Our target was a bacterial protein with a glyoxalase/fosfomycin resistance/dioxygenase domain. The site lay mostly on its beta strands, where valines and phenylalanines formed a hydrophobic surface bordered by charged side chains.

Here is the target sequence, which may be one domain of the protein: MIIPNLLVTDIEKSLSFYRDILGMELVVLVSPQKDVSFEGNGAGAAFATLEWKNQNNKNNEAQSGGQIMLQTAQSLADELPIYSSENSPTPSGTIYFRGLSPEIILNKVPQNIIVKGPLQQWYGMNELYLRDPDGYIICVGIPIGNAPQ

And here is the starting design, a 93-residue minibinder: GFEITVPDPRDPRRRLRVRLRRIDGGVRVTLEFFYEDDPEPSMRVTVPIRAPHETVVESLKEAARRLSYVQAPHVAEARYALLIAIEAFERLQ

Predicted structure:
């Protein structure tokens, strides 16, 4: 399992994208004073973990489909001094969330954050490319013919 | 509200304060590590309990379970505090 840790400018804005649009579940928030909580809108937070629950099994048991971490520049520099508290996000790649159908989220997605799609790609995926609040390019996609109900 | 203080079994200079306070729609459990010489806690965890049939122990166990698969150094102390509090509440039963 690989868990990306994204440098973000404002965890509250990131939660509006990853939780409220993409439907990820908030696992934990951490403040700059290292107060830990399990709910909230992320205002003033230094760190967050979100997860994607895969709901495809018959037992109705949620299994993790992946996690991301979100961290402010100051919090990241406090943990890893090679980073500067003055850093800003400079995205240069994409992150692909496999298993979310574009059709499920499309009516929640503001038009101005759509980079590409929805479209069926030649390599057999139905995809939607979005820009998050910090400019990270996020793809959501599923195999053609496997759309969730 | 309800409050107990539990010694940290790994560090005799540190204690865990556990407080329960009523909030809109439920109860808030707050866990704070502190040294007796320091008025500010070194760590705080806040766990909301919004299901009226759910016990404090059940909510603390769920929070600890969530933190068991979070990959961050700062949450390890929060999980440890939860485990101390769980044990303390189970002994009160």
């Amino acid at each position: 399992m690989i868990i990306p840790n994204l440098l973000v400018t404002d965890i509250e804005k990131s939660l509006s994208f990853y939780r409220d649009i993409l439907g990820m579940e908030l696992v934990v928030l951490v403040s700059p004073q290292k107060d830990v909580s399990f709910e909230g809108n992320g205002a003033g937070a230094a760190f967050a973990t979100l997860e994607w629950k895969n709901q495809n099994n018959k037992n109705n048991e949620a299994q993790s489909g992946g996690q991301i971490m979100l961290q402010t520049a100051q919090s990241l520099a406090d943990e890893l001094p090679i980073y500067s508290s003055e850093n800003s996000p400079t995205p240069s790649g994409t992150i692909y969330f496999r298993g979310l159908s574009p059709e499920i989220i499309l009516n929640k997605v503001p038009q101005n954050i759509i980079v590409k799609g929805p479209l069926q790609q030649w390599y057999g995926m139905n995809e939607l490319y979005l820009r998050d609040p910090d400019g990270y390019i996020i793809c959501v996609g599923i195999p053609i013919g496997n759309a969730p109900q | 509200g309800f409050e107990i203080t539990v010694p940290d079994p790994r560090d005799p200079r540190r204690r865990l304060r556990v407080r329960l306070r009523r909030i809109d729609g439920g109860v808030r459990v707050t866990l704070e590590f502190f040294y007796e010489d320091d008025p500010e806690p070194s760590m705080r965890v806040t766990v909301p309990i919004r299901a009226p049939h759910e016990t404090v122990v059940e909510s603390l166990k769920e929070a600890a379970r969530r933190l068991s698969y979070v990959q961050a150094p700062h949450v390890a102390e929060a999980r440890y505090a939860l485990l101390i509090a769980i044990e303390a509440f189970e002994r009160l039963q």

At the outset, the binder's fourth strand lay alongside a target strand, with binder R44 and T46 making backbone hydrogen bonds to target V36. Binder V45, V47, A63 and L67 gathered around target F38, and the loop between the binder's two helices reached target F47. A script chose the mutations, applying each set to the running best. All the structures and binding outcomes were estimated by computation, and none was measured.

## Variant 1: M43L

Per the model, M43L probably enhanced recognition of the target. The methionine, on the binder's fourth strand, had no steady contact, whereas leucine grazed target K34 and V36. Next door, binder R44 gained a backbone hydrogen bond with target K34, so leucine may have helped the strands pair. Farther off, binder R66 gained a hydrogen bond to the backbone of target L26, and binder Y69 let go of target E51. This became the running best.

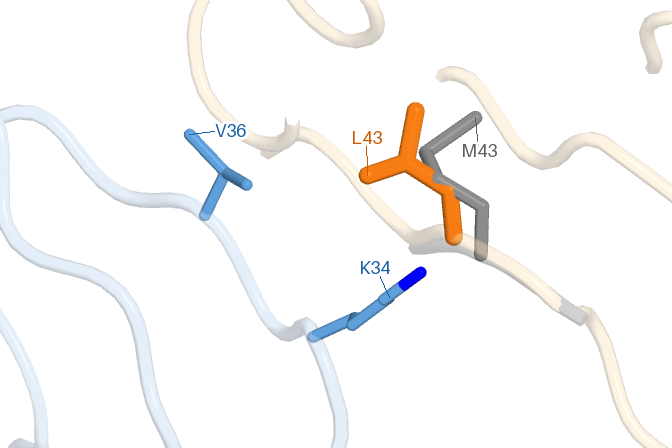
M43L beside target K34 and V36, with the old side chain in gray, the new one in orange and target residues in blue. Here and below, any dashes link polar atoms that lie close in one sampled model; the text goes by what most predictions agree on, which may be fewer bonds.

## Variant 2: L82Y

When L82Y was applied, contact with the target was expected to weaken sharply. This leucine in the binder's second helix had only brushed target F38, yet with tyrosine the model could not place the binder reliably. Perhaps the larger, more polar ring disturbed the binder's own packing. L82 stayed.

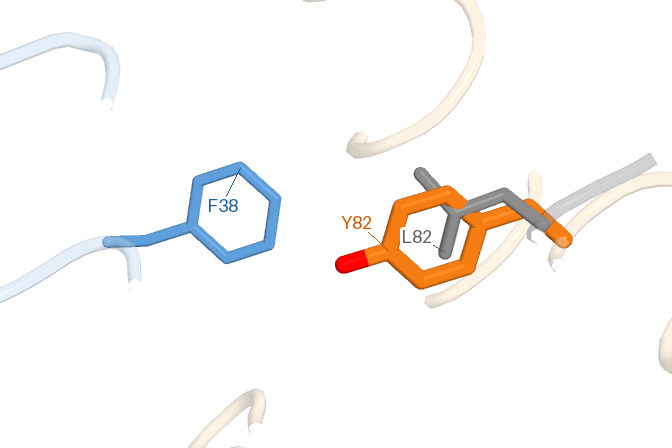
L82Y near target F38.

## Variant 3: L43H+L67R

With the running best as the baseline, L43H+L67R greatly lowered predicted affinity. Binder L43 had lightly touched target K34 and V36, while L67, in the first helix, had rested against target V28 and F38. No dependable binding arrangement emerged afterward. Burying a charge against those hydrophobic residues was a plausible cost, but the histidine could also have contributed. Both mutations were dropped.

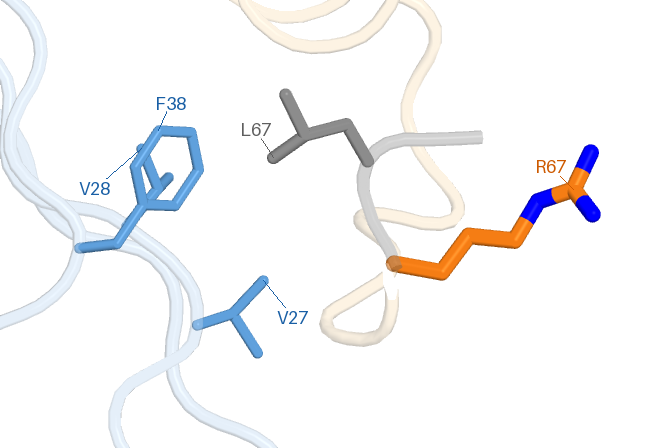
L67R with target V27, V28 and F38.

## Variant 4: V45L

According to the model, V45L probably impaired recognition of the target. From the binder's fourth strand, both valine and leucine lay against target V36 and F38, so the contacts did not explain the loss. Valine's compact, beta-branched shape generally suits a strand and may have fitted this space better. It was retained.

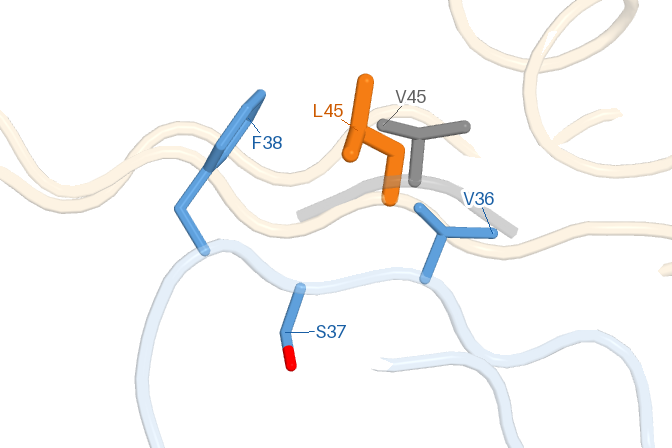
V45L alongside target V36, S37 and F38.

## Variant 5: H74I

With H74I in place, binding was predicted to persist about unchanged. Early in the binder's second helix, histidine had skimmed target V30 and E79, and isoleucine settled more fully against target V30 and K34. Notice that closer packing brought no clear benefit. The running best kept its histidine.

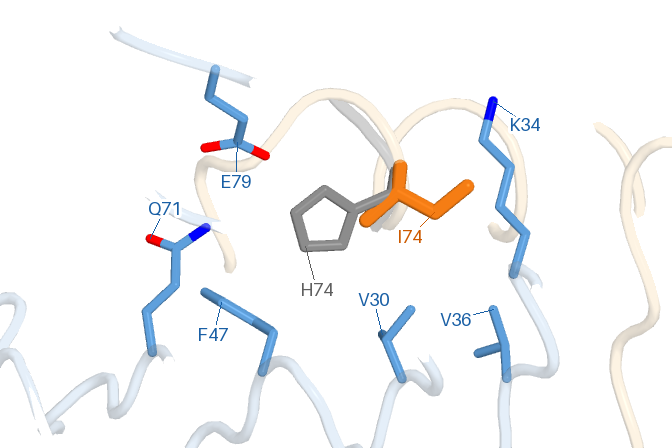
H74I among target residues including V30, K34 and E79.

## Variant 6: Y69V+V75Y

Relative to the running best, Y69V+V75Y lowered computed affinity. Binder loop position 69 traded packing against target M1 for a backbone hydrogen bond to target Q67. In the second helix, binder V75 had touched target F47, and tyrosine reached target V28 and V30 as well. Meanwhile, the salt bridge to target E39 passed from binder R50 to R28, and binder R66 lost its bond to target L26. The ring may have nudged the binder out of position, though neither mutation was tested alone. The pair was set aside.

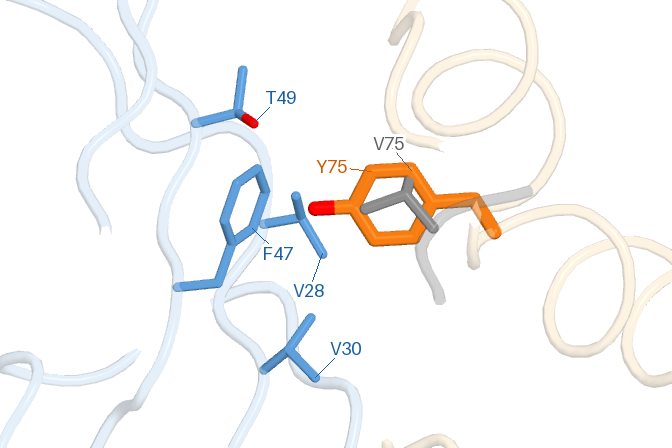
V75Y facing target V28, V30, F47 and T49.

## Variant 7: E77L+L82F

Per the model, E77L+L82F probably impaired recognition severely. Both sat in the binder's second helix, where E77 had no lasting target contact and L82 just reached target F38. The resulting complex was too uncertain to interpret, and the pair was discarded. Both variants with a ring at position 82 had now fared badly, suggesting limited room, although losing the glutamate might also have mattered.

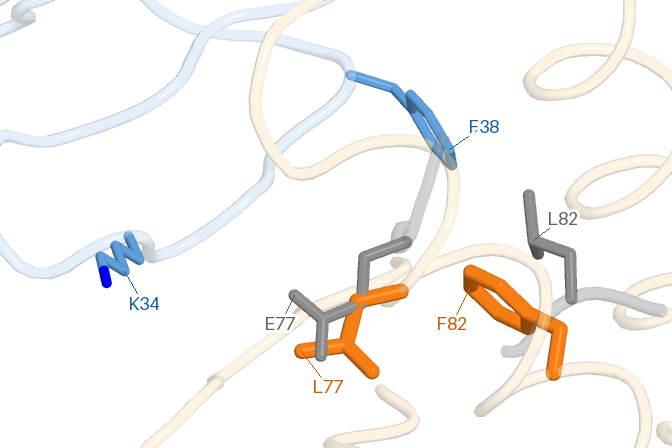
E77L+L82F with target K34 and F38.

## Variant 8: V45Q

Once V45Q was applied, binding was expected to weaken greatly. Glutamine at this strand position still touched target V36 but lost F38. Binder R44 also lost its backbone bond with target K34, and binder R28 replaced R50 opposite target E39. Taken with V45L, this suggested a need for a side chain both compact and nonpolar. V45 remained.

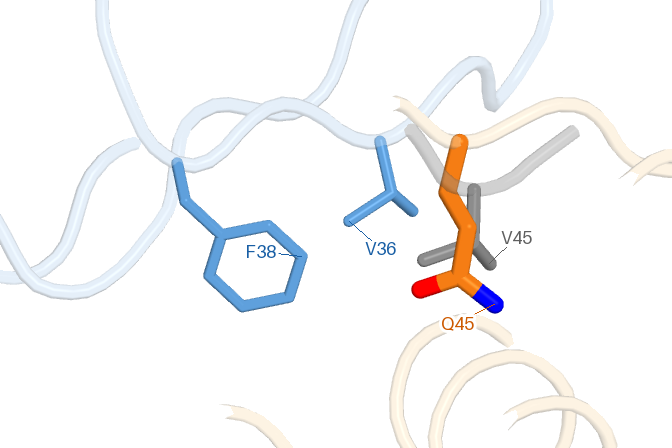
V45Q next to target V36 and F38.

## Variant 9: T46V

Against the running best, T46V lowered modelled affinity. The backbone hydrogen bond from this fourth-strand residue to target V36 survived, and the contacts offered no explanation. The two side chains are nearly the same shape, so threonine's hydroxyl may have been useful, perhaps facing water. Threonine was kept.

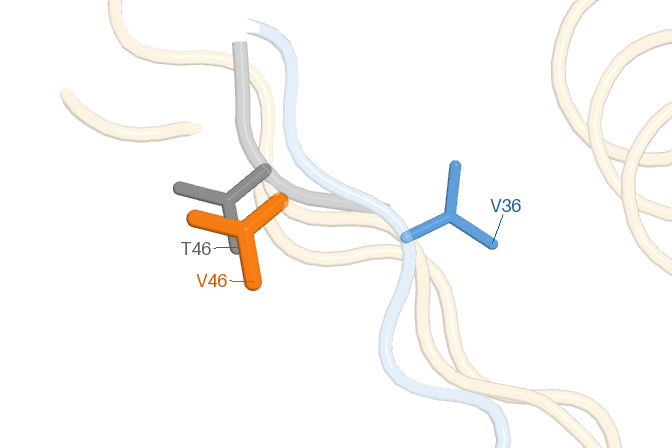
T46V opposite target V36.

## Variant 10: L43D

The model indicated that L43D probably did great harm to recognition. Leucine had made glancing contact with target K34 and V36, and with aspartate no trustworthy placement was found. You might have expected the nearby lysine to welcome an acid. But aspartate is a poor strand former and costly to remove from water, and either could have outweighed that attraction. L43 stayed.

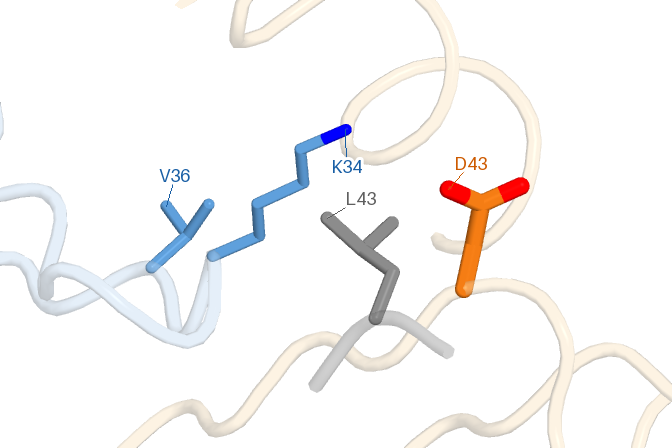
L43D near target K34 and V36.

## Variant 11: L67T

When L67T was introduced, the hold on the target was predicted to weaken markedly. From the binder's first helix, leucine had spanned target V28 and F38, whereas threonine reached only F38. New salt bridges, from binder R28 to target E39 and binder R66 to target E51, did not compensate, nor did binder Y69 meeting target Q67. Leucine's hydrophobic reach seemed important, and it was retained.

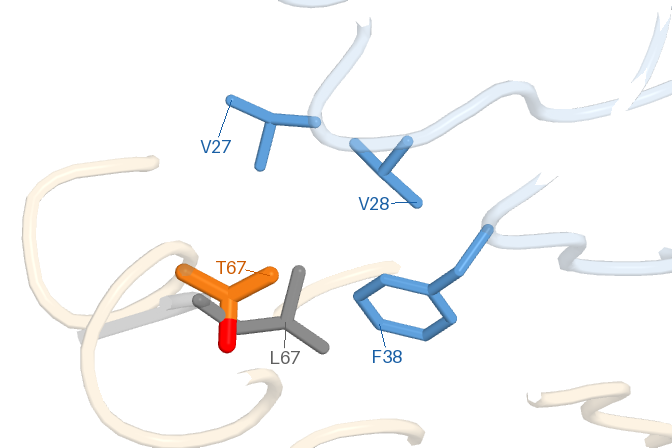
L67T with target V27, V28 and F38.

## Variant 12: S59T

Compared with the running best, S59T kept predicted affinity near baseline. Neither side chain at this first-helix position made steady contact with the target, consistent with a conservative change away from the interface. Binder Y69 picked up packing against target Q67, to no evident effect. The mutation was not carried forward.

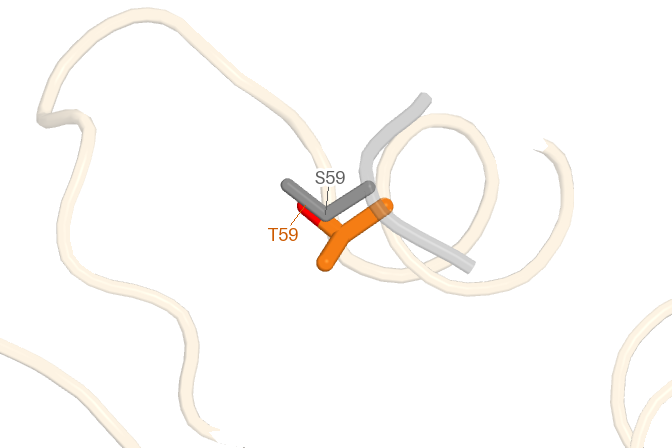
S59T on the binder, with no target residue close enough to be drawn.

## Variant 13: A72H

Per the model, A72H probably improved recognition of the target. In the loop between the binder's helices, alanine had leaned on target F47. Histidine preserved that contact and added a hydrogen bond to target E79, a plausible advantage for a polar ring where a hydrophobic surface meets an acid. Binder V75 also gained contact with target V28, while binder V45 lost target F38. H72 joined L43 in the running best.

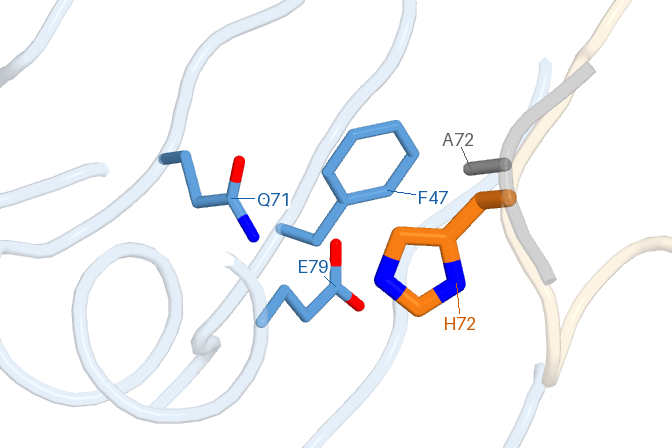
A72H with target F47, Q71 and E79.

## Variant 14: V47Y+H72R

With V47Y+H72R applied, binding was expected to weaken. On the fourth strand, tyrosine met target F38 as valine had. In the loop, arginine kept target F47, added target M69, hydrogen-bonded to target Q71 and formed a salt bridge with target E79. Binder Y69 gained target Q67, but binder V75 lost target V28. So more contacts did not mean a better design. Either bulky replacement could have strained the fit, and neither was kept.

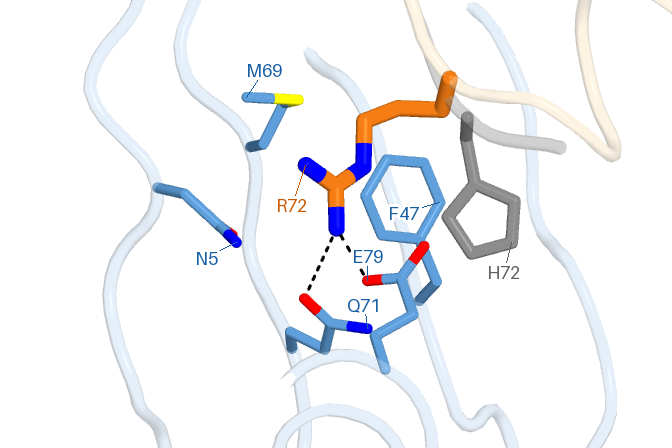
H72R among target residues including F47, M69, Q71 and E79.

## Variant 15: V70I+Q71P

With the running best as the baseline, V70I+Q71P raised predicted affinity. Both sat in the binder's loop between the helices. Isoleucine kept valine's contacts with target F47 and T49, while proline rested on target M69, where glutamine had found no steady partner. Isoleucine may have filled the space better, and proline may have stiffened the loop, but the credit could not be divided. Both entered the running best.

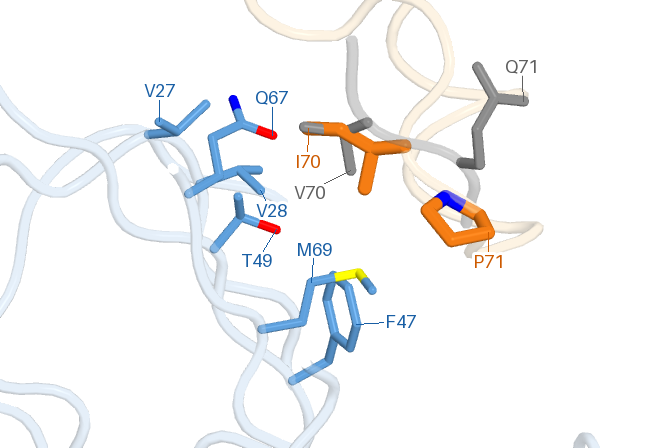
V70I+Q71P with target residues including F47, T49 and M69.

## Variant 16: V75W

In the model's estimate, V75W probably damaged recognition badly. This second-helix valine had nestled against target V28 and F47, whereas tryptophan touched only target V30. The losses spread: binder R44, R66 and I70 gave up contacts with target K34, E51 and T49, respectively. That pattern suggested an oversized ring prying the surfaces apart. V75 stayed.

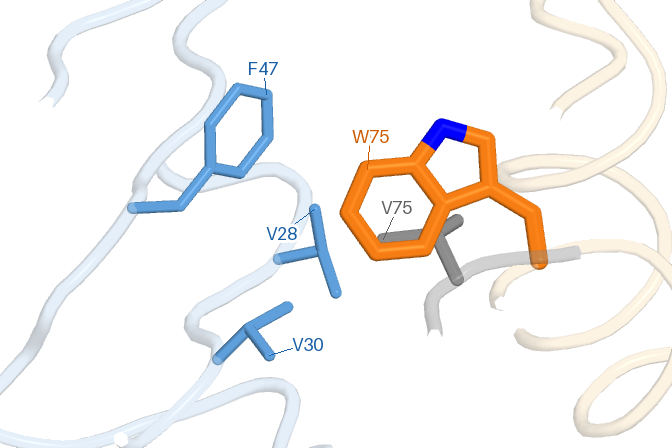
V75W facing target V28, V30 and F47.

## Variant 17: H72N

After H72N, binding was expected to remain much as it was. In the running best, binder H72 now lay against target V30 and F47, without its earlier hydrogen bond. Asparagine kept F47 and bonded to target E79, apparently a fair exchange of packing for polar contact. With no clear gain, histidine remained.

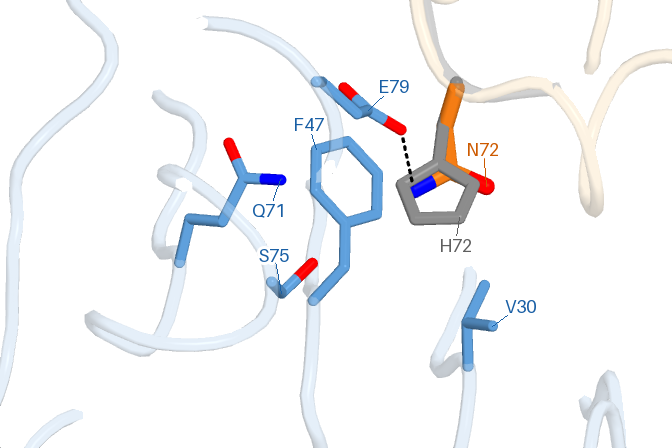
H72N with target residues including V30, F47 and E79.

## Variant 18: L43V+P73Q

Set against the running best, L43V+P73Q left computed affinity about level. On the strand, valine brushed target K34 and V36 just as leucine had. At the start of the second helix, glutamine touched target E79 more lightly than proline, and elsewhere binder P41 gained a backbone hydrogen bond to target K34. Both mutations may have been harmless, or their effects may have cancelled. Neither was adopted.

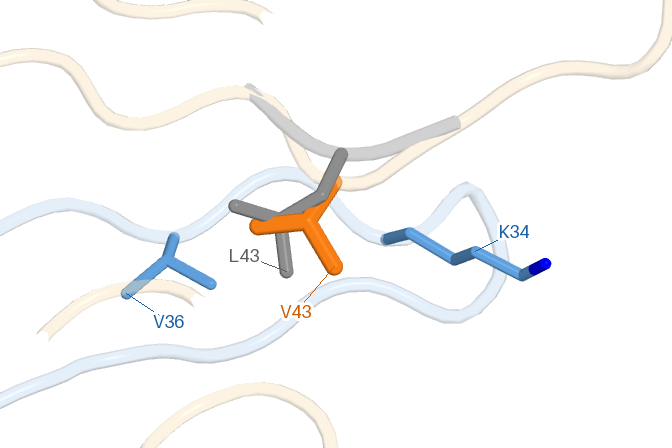
L43V beside target K34 and V36.

## What the predictions favored

The best design overall carried M43L+V70I+Q71P+A72H. It was predicted to bind far better than the start, with a confidently modelled interface.

Here is its sequence: GFEITVPDPRDPRRRLRVRLRRIDGGVRVTLEFFYEDDPEPSLRVTVPIRAPHETVVESLKEAARRLSYIPHPHVAEARYALLIAIEAFERLQ

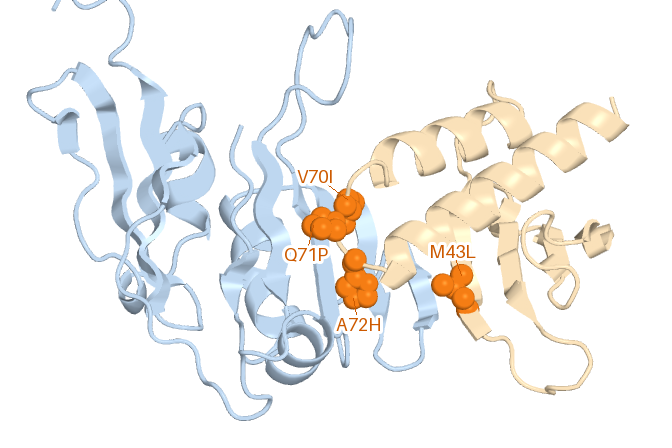
The whole final complex, with the target in pale blue, the binder in pale orange and the side chains that differ from the start as orange spheres.

So what did this target want? First, the predictions favored a paired strand, with binder R44 and T46 bonding to the target backbone, and binder R44 and R50 forming salt bridges with target D35 and E39. Along that strand they preferred leucine, or possibly valine, at 43, valine at 45 and threonine at 46.

Second, they favored closely fitted aliphatic side chains over the hydrophobic surface. Binder V47, A63 and L67 surrounded target F38, binder L67 and V75 covered target V28, and binder V45 and A78 met target V36. At the border, binder R66 paired with target E51.

Third, they favored a loop with I70 and P71 together against target F47, T49 and M69, followed at 72 by a moderately sized polar residue, histidine or asparagine, that could still touch target F47.

The things to avoid in the binder were aspartate at 43, a longer or polar side chain at 45, a short polar one at 67, and large aromatic rings at 75 or 82. In these predictions, extra contacts around the edge did not make up for a disturbed hydrophobic center.